# Mutating an antibody Fv against a Thermomonas histidine kinase

The target was a histidine kinase from Thermomonas, possibly a single domain of it. Its site comprised two helical stretches and the loop between them, with both hydrophobic and charged side chains.

Target sequence: MRRGGLTLSEALEREHALRNALNVLELSLSLAKDAMADGDTVRASDFMARAEQACVQCRTLFDIPAAIAPVPAKPD

Starting Fv: VH: EVQLVESGGGLVQPGGSLRLSCAASGFDIGDYLIHWVRQSPGKGLEWVARINAKKNVIRYADSVKGRFTISADTSKNTAYLQMNSLRAEDTAIYYCSRMDPFNYTDDDYWGQGTLVTVSS VL: DIQMTQSPILLSASVGDRVTITCRASQDILDLLAWYQQRTNGSPRLLIYSADKLYSGVPSRFSGSRSGTDFTLTISSLQPEDEADYYCQQDARIPFTFGAGTKVEIK

Computed backbone of the complex, before any changes:
């Protein structure tokens, strides 16, 4: 069944992708912090770039319309 | 030519001490991370310690904390691993290796290893 | 600590075969995984870094891939000189743990 711009399957895939992008963002920031503590500025910069890219991915996924709930209809 | 050469291994009784050396050539150890990694039949490959000599940042595996000390002398282009309070489970071949902190290509050069045997 | 579960422990194959070795991380490590080769009486030799990047001087028959926390080393056409032990290592978080290794032998 198609609902708005996404099927139910497509909406679940979008949710998975958002969860994955948020995980990458959090992990990359944690690793950047560790690299800074180690004085490894190049590694820290690489992880910050990964965090930025994950943030971009989150914004891109938000541009996909969410699934529309079934229309509640009561016959007259 | 990039080379790492470990030395200082040997037979020692439990509770004893040894100092391992890792002599580097073909690169400046101040520009790289230096690792000690050991290999034993029971535990396989095990990371032991890391030093960033330029930033003076050091990390250890929990199994060796308080007993082992990693250090570097950039004027001699040599890293060291001082091993105190040795135990039978420290018996292993000890390798030193380098890691490029700029490209983070993992440990791209390793020495030949030096054998440490801790036995009564 | 991050556990690296490597399989198979032993792999017997013929020259020319496609060989696949897998490594699973117990938690997310991004692409921060290396593959090493160790021949009998030799030191570890870096093959693949960052999960899928071929190290300089390593033959192109070696490749790496990642799917989530599952990592694969592939030898597209096994050669006699590839008889060795192979190890994965994560370098995301201290301690930098290794897999238990895979022995590849030529039958």
């Amino acid at each position: 069944m198609r609902r708005g711009g996404l099927t139910l399957s497509e909406a679940l895939e979008r949710e998975h992708a958002l969860r994955n992008a948020l995980n990458v963002l959090e992990l990359s920031l944690s690793l950047a912090k560790d690299a800074m503590a180690d004085g490894d500025t190049v590694r820290a910069s690489d992880f910050m770039a990964r965090a930025e890219q994950a943030c971009v991915q989150c914004r891109t996924l938000f541009d996909i319309p969410a699934a529309i709930a079934p229309v509640p209809a009561k016959p007259d | 030519e990039v080379q790492l050469v470990e030395s200082g291994g040997g037979l020692v009784q439990p509770g004893g001490s040894l100092r391992l050396s890792c002599a580097a050539s073909g690169f400046d150890i101040g520009d790289y991370l230096i690792h000690w990694v050991r290999q034993s039949p029971g535990k396989g490959l095990e990371w032991v310690a890391r030093i960033n000599a330029k930033k003076n940042v050091i990390r250890y595996a929990d199994s060796v904390k308080g007993r082992f000390t990693i250090s570097a002398d950039t004027s001699k282009n040599t890293a060291y691993l001082q091993m105190n309070s040795l135990r039978a489970e420290d018996t292993a071949i000890y390798y030193c290796s380098r890691m490029d902190p700029f490209n983070y290509t993992d440990d791209d050069y390793w020495g030949q290893g030096t054998l440490v045997t801790v036995s009564s | 600590d991050i556990q690296m579960t490597q399989s198979p422990i032993l792999l017997s194959a013929s020259v020319g075969d496609r060989v696949t070795i897998t490594c699973r991380a117990s938690q997310d490590i991004l692409d921060l995984l290396a593959w090493y080769q160790q021949r009998t009486n030799g030191s570890p030799r870096l093959l693949i870094y960052s999960a899928d990047k071929l190290y300089s001087g390593v033959p192109s028959r070696f490749s790496g891939s990642r799917s989530g926390t599952d990592f694969t080393l592939t030898i597209s056409s096994l050669q006699p000189e590839d008889e060795a032990d192979y190890y994965c290592q994560q370098d995301a978080r201290i301690p930098f743990t290794f897999g238990a290794g895979t022995k590849v032998e030529i039958k």

Structures and outcomes alike were computed rather than measured, so every statement about binding rests on a prediction. Numbering runs sequentially along each chain. H: and L: mark the binder's heavy and light chains, and unprefixed residues belong to the target.

In the starting model, H:Arg50 and H:Arg59 of CDR-H2 formed salt bridges with Asp38, while CDR-H3 lay against Val42 and Arg43. CDR-L1 covered Leu27, Leu31 and Phe47, and L:Asp31 paired with the target's Arg50. From CDR-L3, L:Arg93 reached Ser30, Leu31 and Asp34.

1. H:p.Asp28Thr + L:p.Phe96Tyr outperformed the starting design in silico and became the current lead. The mutations removed a negative charge from CDR-H1 and added a hydroxyl to CDR-L3. Neither position held a consistent target contact before or after, so the contacts did not explain the gain.

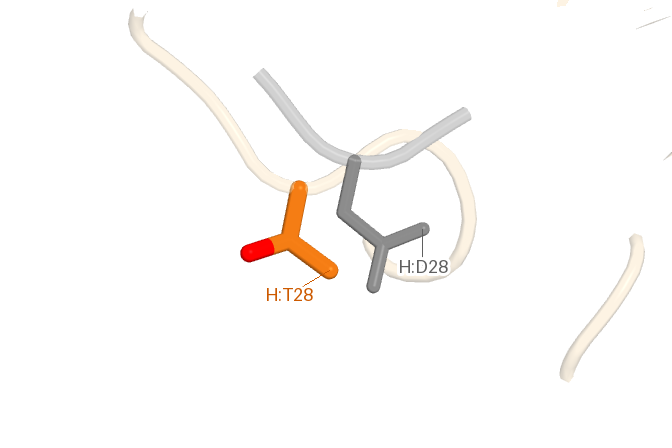
H:p.Asp28Thr is shown with the old side chain gray and the new one orange; target residues, blue in close-ups, are too distant to appear here. Only one of the repeated predictions is pictured each time, with dashes for its possible hydrogen bonds; only those that persist from model to model count as bonds in the text.

2. With H:p.Val57Ile + H:p.Pro101Gly, the modelled interaction got stronger, and both mutations were carried forward. In CDR-H2, the larger isoleucine rested against Asp38 as valine had. In CDR-H3, glycine gave up proline's faint contact with Val42. Elsewhere, H:Asn52 gained a hydrogen bond to the Asp38 backbone, and L:Leu30 lost its contact with Leu31. A closer fit around Asp38 or a more flexible loop may have helped.

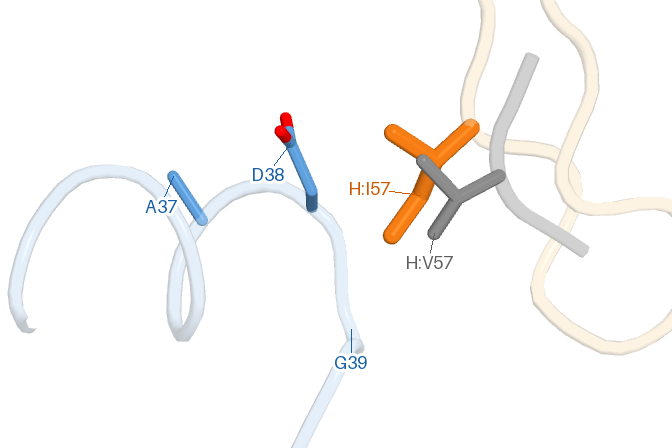
H:p.Val57Ile is shown beside target Ala37, Asp38 and Gly39.

3. H:p.Tyr32Ser + H:p.Thr105Asn ranked about level with the current lead and was not kept. These CDR-H1 and CDR-H3 positions had no lasting contact with the target in either form, which probably explained why even losing an aromatic ring mattered little.

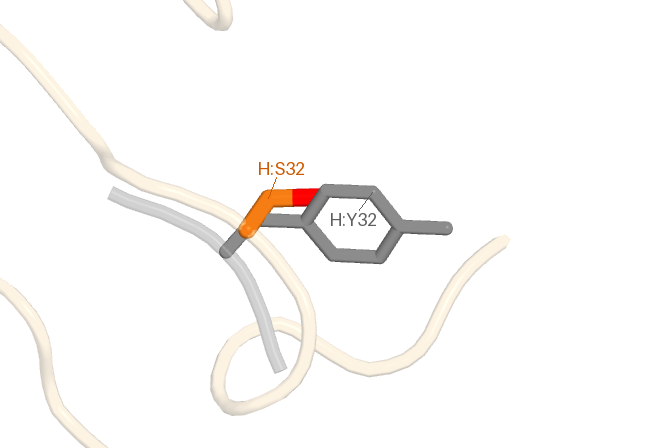
H:p.Tyr32Ser is shown with no target residue near enough to draw.

4. H:p.Asn52Gly + H:p.Arg59Tyr ranked far worse than the current lead. In the lead's CDR-H2, H:Asn52 hydrogen-bonded to the Asp38 backbone, while H:Arg59 bonded to the Ala37 backbone and paired with the Asp38 carboxylate. The mutant could not be placed reliably, so its contacts were unknown. Removing an amide and a positive charge together plausibly undid this polar network.

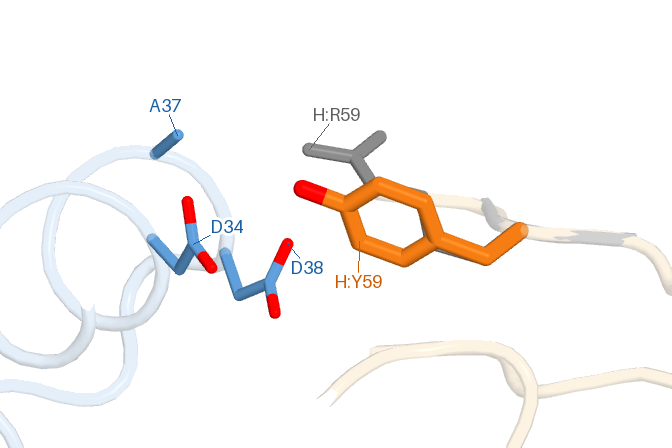
H:p.Arg59Tyr is overlaid on the earlier design's pose, with target Asp34, Ala37 and Asp38.

5. H:p.Arg59Tyr + L:p.Leu32Ile was expected to be a weaker binder and was set aside. Tyrosine lay against Asp38 and hydrogen-bonded to it, but arginine's salt bridge and its bond to Ala37 were gone. In CDR-L1, isoleucine preserved leucine's contact with Phe47. The lost arginine therefore seemed the likelier cause, although it was not tested alone.

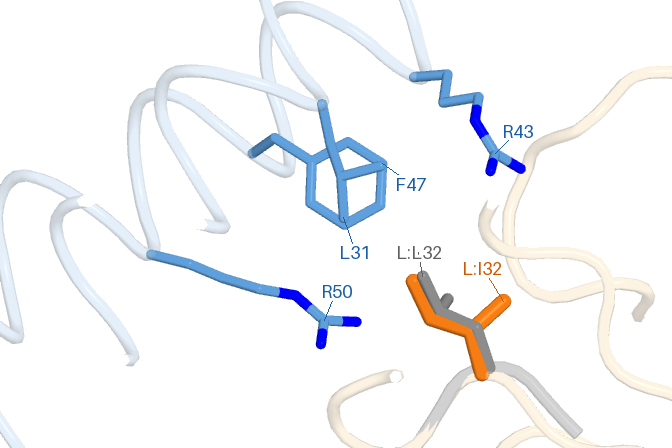
L:p.Leu32Ile is shown among target Leu31, Arg43, Phe47 and Arg50.

6. H:p.Lys54Glu + H:p.Phe102Ser left the modelled interaction essentially unchanged, and the current lead stayed. The charge reversal in CDR-H2 fell at a position that did not engage the target. In CDR-H3, phenylalanine had only grazed Arg43 and serine only grazed Val42, so there was apparently little to lose.

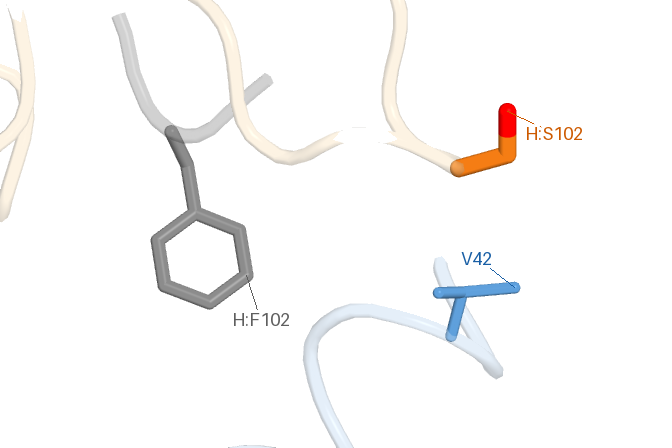
H:p.Phe102Ser is shown near target Val42, with the old binder overlaid on the new pose.

7. By the model, H:p.Ile57His + L:p.Leu30Pro was far less likely to bind. In the current lead, H:Ile57 sat against Asp38, and L:Leu30 in CDR-L1 made hydrophobic contact with Val24 and Leu27. No trustworthy arrangement emerged for the mutant. Proline could have reduced that contact and distorted the loop, or the more polar histidine could have fitted poorly.

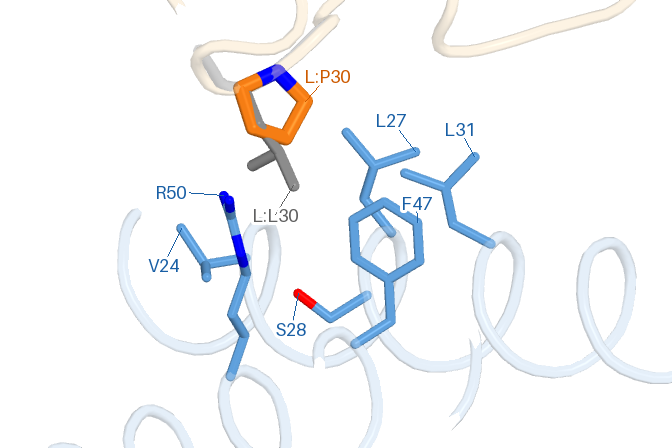
L:p.Leu30Pro is overlaid on the earlier design's pose, facing target residues including Val24, Leu27 and Leu31.

8. H:p.Leu33Phe + H:p.Asp100Lys ranked better and became the current lead. In CDR-H1, phenylalanine settled against Asp40, which leucine had scarcely reached. In CDR-H3, H:Asp100 had placed a negative charge near that same acidic residue, whereas lysine made no persistent contact. H:Lys55 lost its packing against Gly39. Fuller packing and relief of charge repulsion were both plausible explanations, and the pair did not separate them.

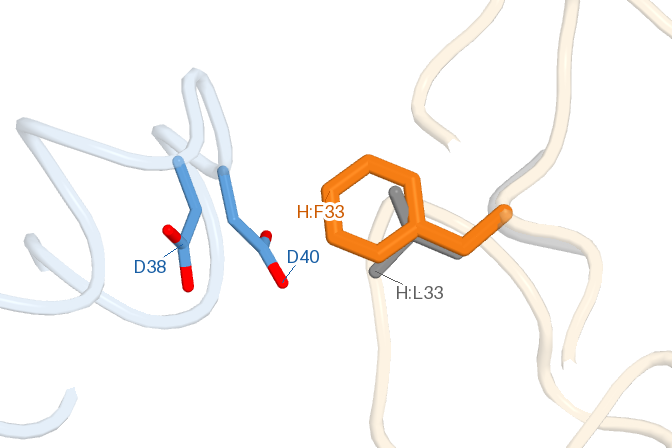
H:p.Leu33Phe is shown beside target Asp38 and Asp40.

9. H:p.Asn103Gly + L:p.Ala92Val underperformed the current lead in silico. In CDR-H3, asparagine's backbone hydrogen bond to Asp40 gave way to glancing contacts with Val42 and Asp46. In CDR-L3, valine leaned on Leu31 and made a backbone hydrogen bond to Arg43, both of which alanine had only brushed. H:Lys55 regained Gly39, and H:Phe102 reached Asp46 and the target's Arg50. Given these gains, the contacts did not readily explain the decline.

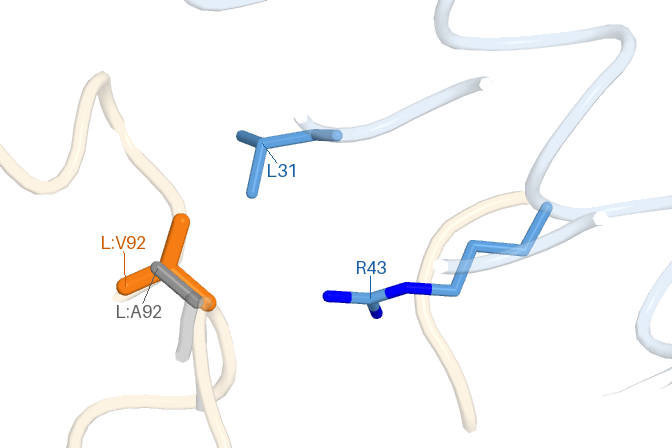
L:p.Ala92Val is shown with target Leu31 and Arg43.

10. H:p.Lys55Ser + H:p.Arg59Met made the modelled interaction weaker. Serine exchanged lysine's marginal contact with Gly39 for one with Asp38. Methionine hardly reached Asp38 and reproduced neither the salt bridge nor the Ala37 hydrogen bond. This suggested that a long side chain could not substitute for arginine's charged tip, though both mutations removed positive charge from CDR-H2.

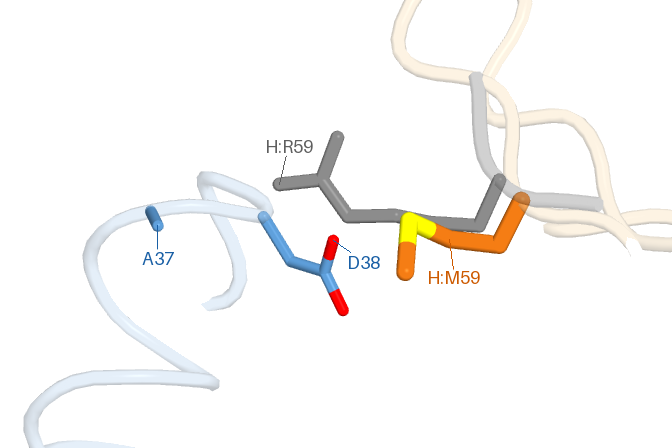
H:p.Arg59Met is shown beside target Ala37 and Asp38.

11. H:p.Arg59Ile + H:p.Gly101Asp ranked worse than the current lead. Isoleucine rested on Asp38 without arginine's polar bonds, and H:Asn52 lost its hydrogen bond too. In CDR-H3, glycine's backbone hydrogen bond to Arg43 disappeared, and the new aspartate lightly contacted Asp40. Both mutations probably worsened the charge match with this acidic stretch.

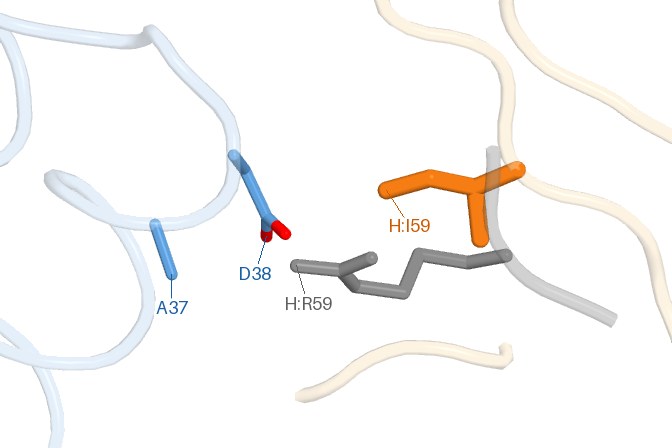
H:p.Arg59Ile is shown with target Ala37 and Asp38.

12. H:p.Arg59His + L:p.Arg93Lys was expected to be a much weaker binder. Histidine stayed against Asp38 but lost the salt bridge and the Ala37 bond. In CDR-L3, lysine kept the Leu31 contact but neither the Ser30 hydrogen bond nor the Asp34 salt bridge, suggesting that these needed arginine's broad guanidinium group. H:Arg50 lost packing against Asp38, H:Asn52 its hydrogen bond and H:Tyr104 its Val42 contact, while H:Phe102 gained Asp46.

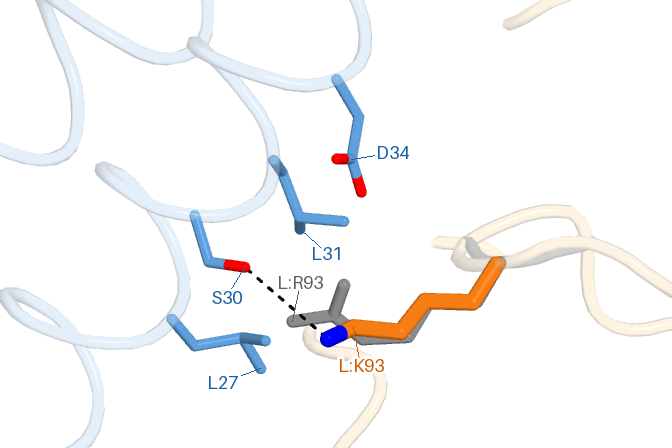
L:p.Arg93Lys is shown among target Leu27, Ser30, Leu31 and Asp34.

13. H:p.Ile58Pro + H:p.Phe102Gly roughly matched the current lead in silico and was not adopted. Neither H:Ile58 in CDR-H2 nor its replacement engaged the target. Glycine dropped the contact that H:Phe102 made with Arg43 in this lead, while H:Asn52 gained a hydrogen bond to the Gly39 backbone. The ring appeared dispensable.

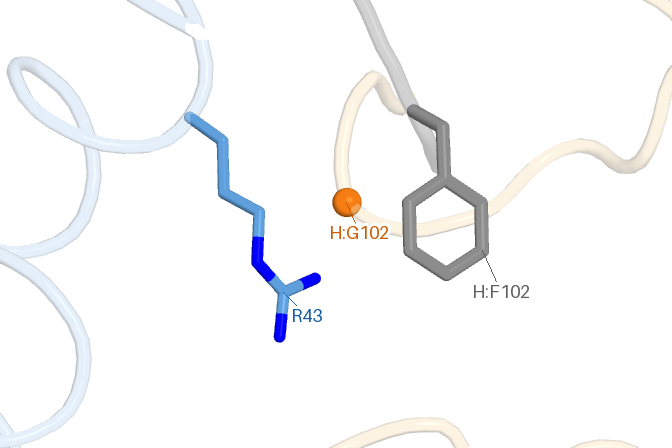
H:p.Phe102Gly is shown near target Arg43, with the old binder overlaid on the new pose.

14. H:p.Phe102Ser + H:p.Asn103Ser was about as likely to bind, by the model, and the current lead stood. Phenylalanine's contact with Arg43 dwindled to a touch, asparagine's backbone bond to Asp40 vanished, and H:Tyr104 came away from Val42. These CDR-H3 contacts seemingly contributed little.

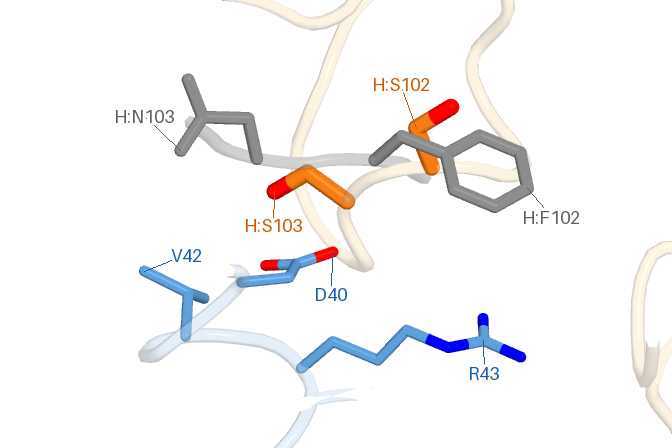
H:p.Phe102Ser + H:p.Asn103Ser is shown with target Asp40, Val42 and Arg43.

15. H:p.Arg59Ser + H:p.Asn103His underperformed in silico. Serine hydrogen-bonded to Asp38 in place of arginine's salt bridge and Ala37 bond. Histidine traded the backbone bond to Asp40 for packing against Arg43, Asp46 and Phe47 and a hydrogen bond to Asp46. H:Arg50 gained a salt bridge with Asp40 but lost packing against Asp38, H:Ile57 shifted from Asp38 to Gly39 and Asp40, and H:Asn52 lost its bond. The new contacts apparently did not offset the disruption around Asp38.

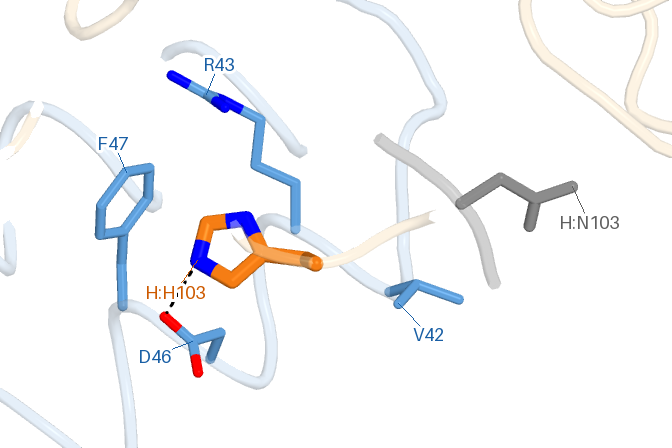
H:p.Asn103His is shown with target Val42, Arg43, Asp46 and Phe47, with the old binder overlaid on the new pose.

The best design overall was mutant 8, which carried H:p.Asp28Thr + H:p.Leu33Phe + H:p.Val57Ile + H:p.Asp100Lys + H:p.Pro101Gly + L:p.Phe96Tyr. It ranked far better than the start, and its interface was predicted with confidence.

Final Fv: VH: EVQLVESGGGLVQPGGSLRLSCAASGFTIGDYFIHWVRQSPGKGLEWVARINAKKNIIRYADSVKGRFTISADTSKNTAYLQMNSLRAEDTAIYYCSRMKGFNYTDDDYWGQGTLVTVSS VL: DIQMTQSPILLSASVGDRVTITCRASQDILDLLAWYQQRTNGSPRLLIYSADKLYSGVPSRFSGSRSGTDFTLTISSLQPEDEADYYCQQDARIPYTFGAGTKVEIK

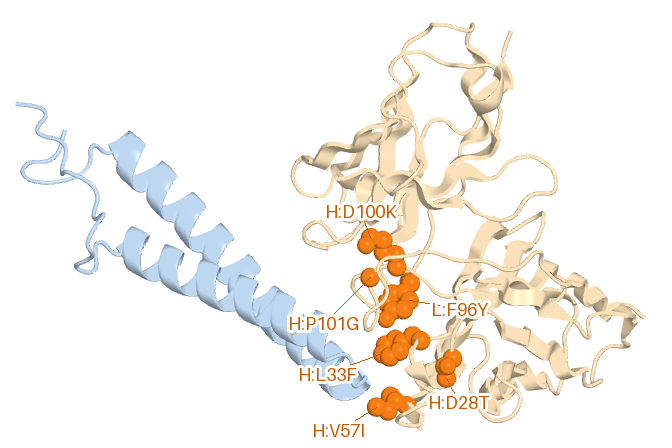
The final complex is shown with the target pale blue, the binder pale orange and the side chains that differ from the start as orange spheres.

Against this target, the predictions favored arginines facing Asp34 and Asp38. H:Arg50 and H:Arg59 paired with Asp38, supported by the amide of H:Asn52 and the aliphatic H:Ile57, while L:Arg93 linked Ser30 and Asp34. Every mutant that replaced H:Arg59 fared worse, although each carried a second mutation. Near Asp40, the favored combination was aromatic H:Phe33 with lysine in place of H:Asp100. The favored models also kept hydrophobic L:Leu30 against Val24 and Leu27, L:Leu32 against Phe47, and acidic L:Asp31 opposite the target's Arg50.

H:Phe102 tolerated small side chains and H:Asn103 tolerated serine, while extra contacts from that part of CDR-H3 did not ensure a better rank. Allowing for the pairing of mutations, the predictions argued against placing acidic residues near Asp40, replacing L:Leu30 with proline or L:Arg93 with lysine, and trading the salt bridge of H:Arg59 for neutral contacts.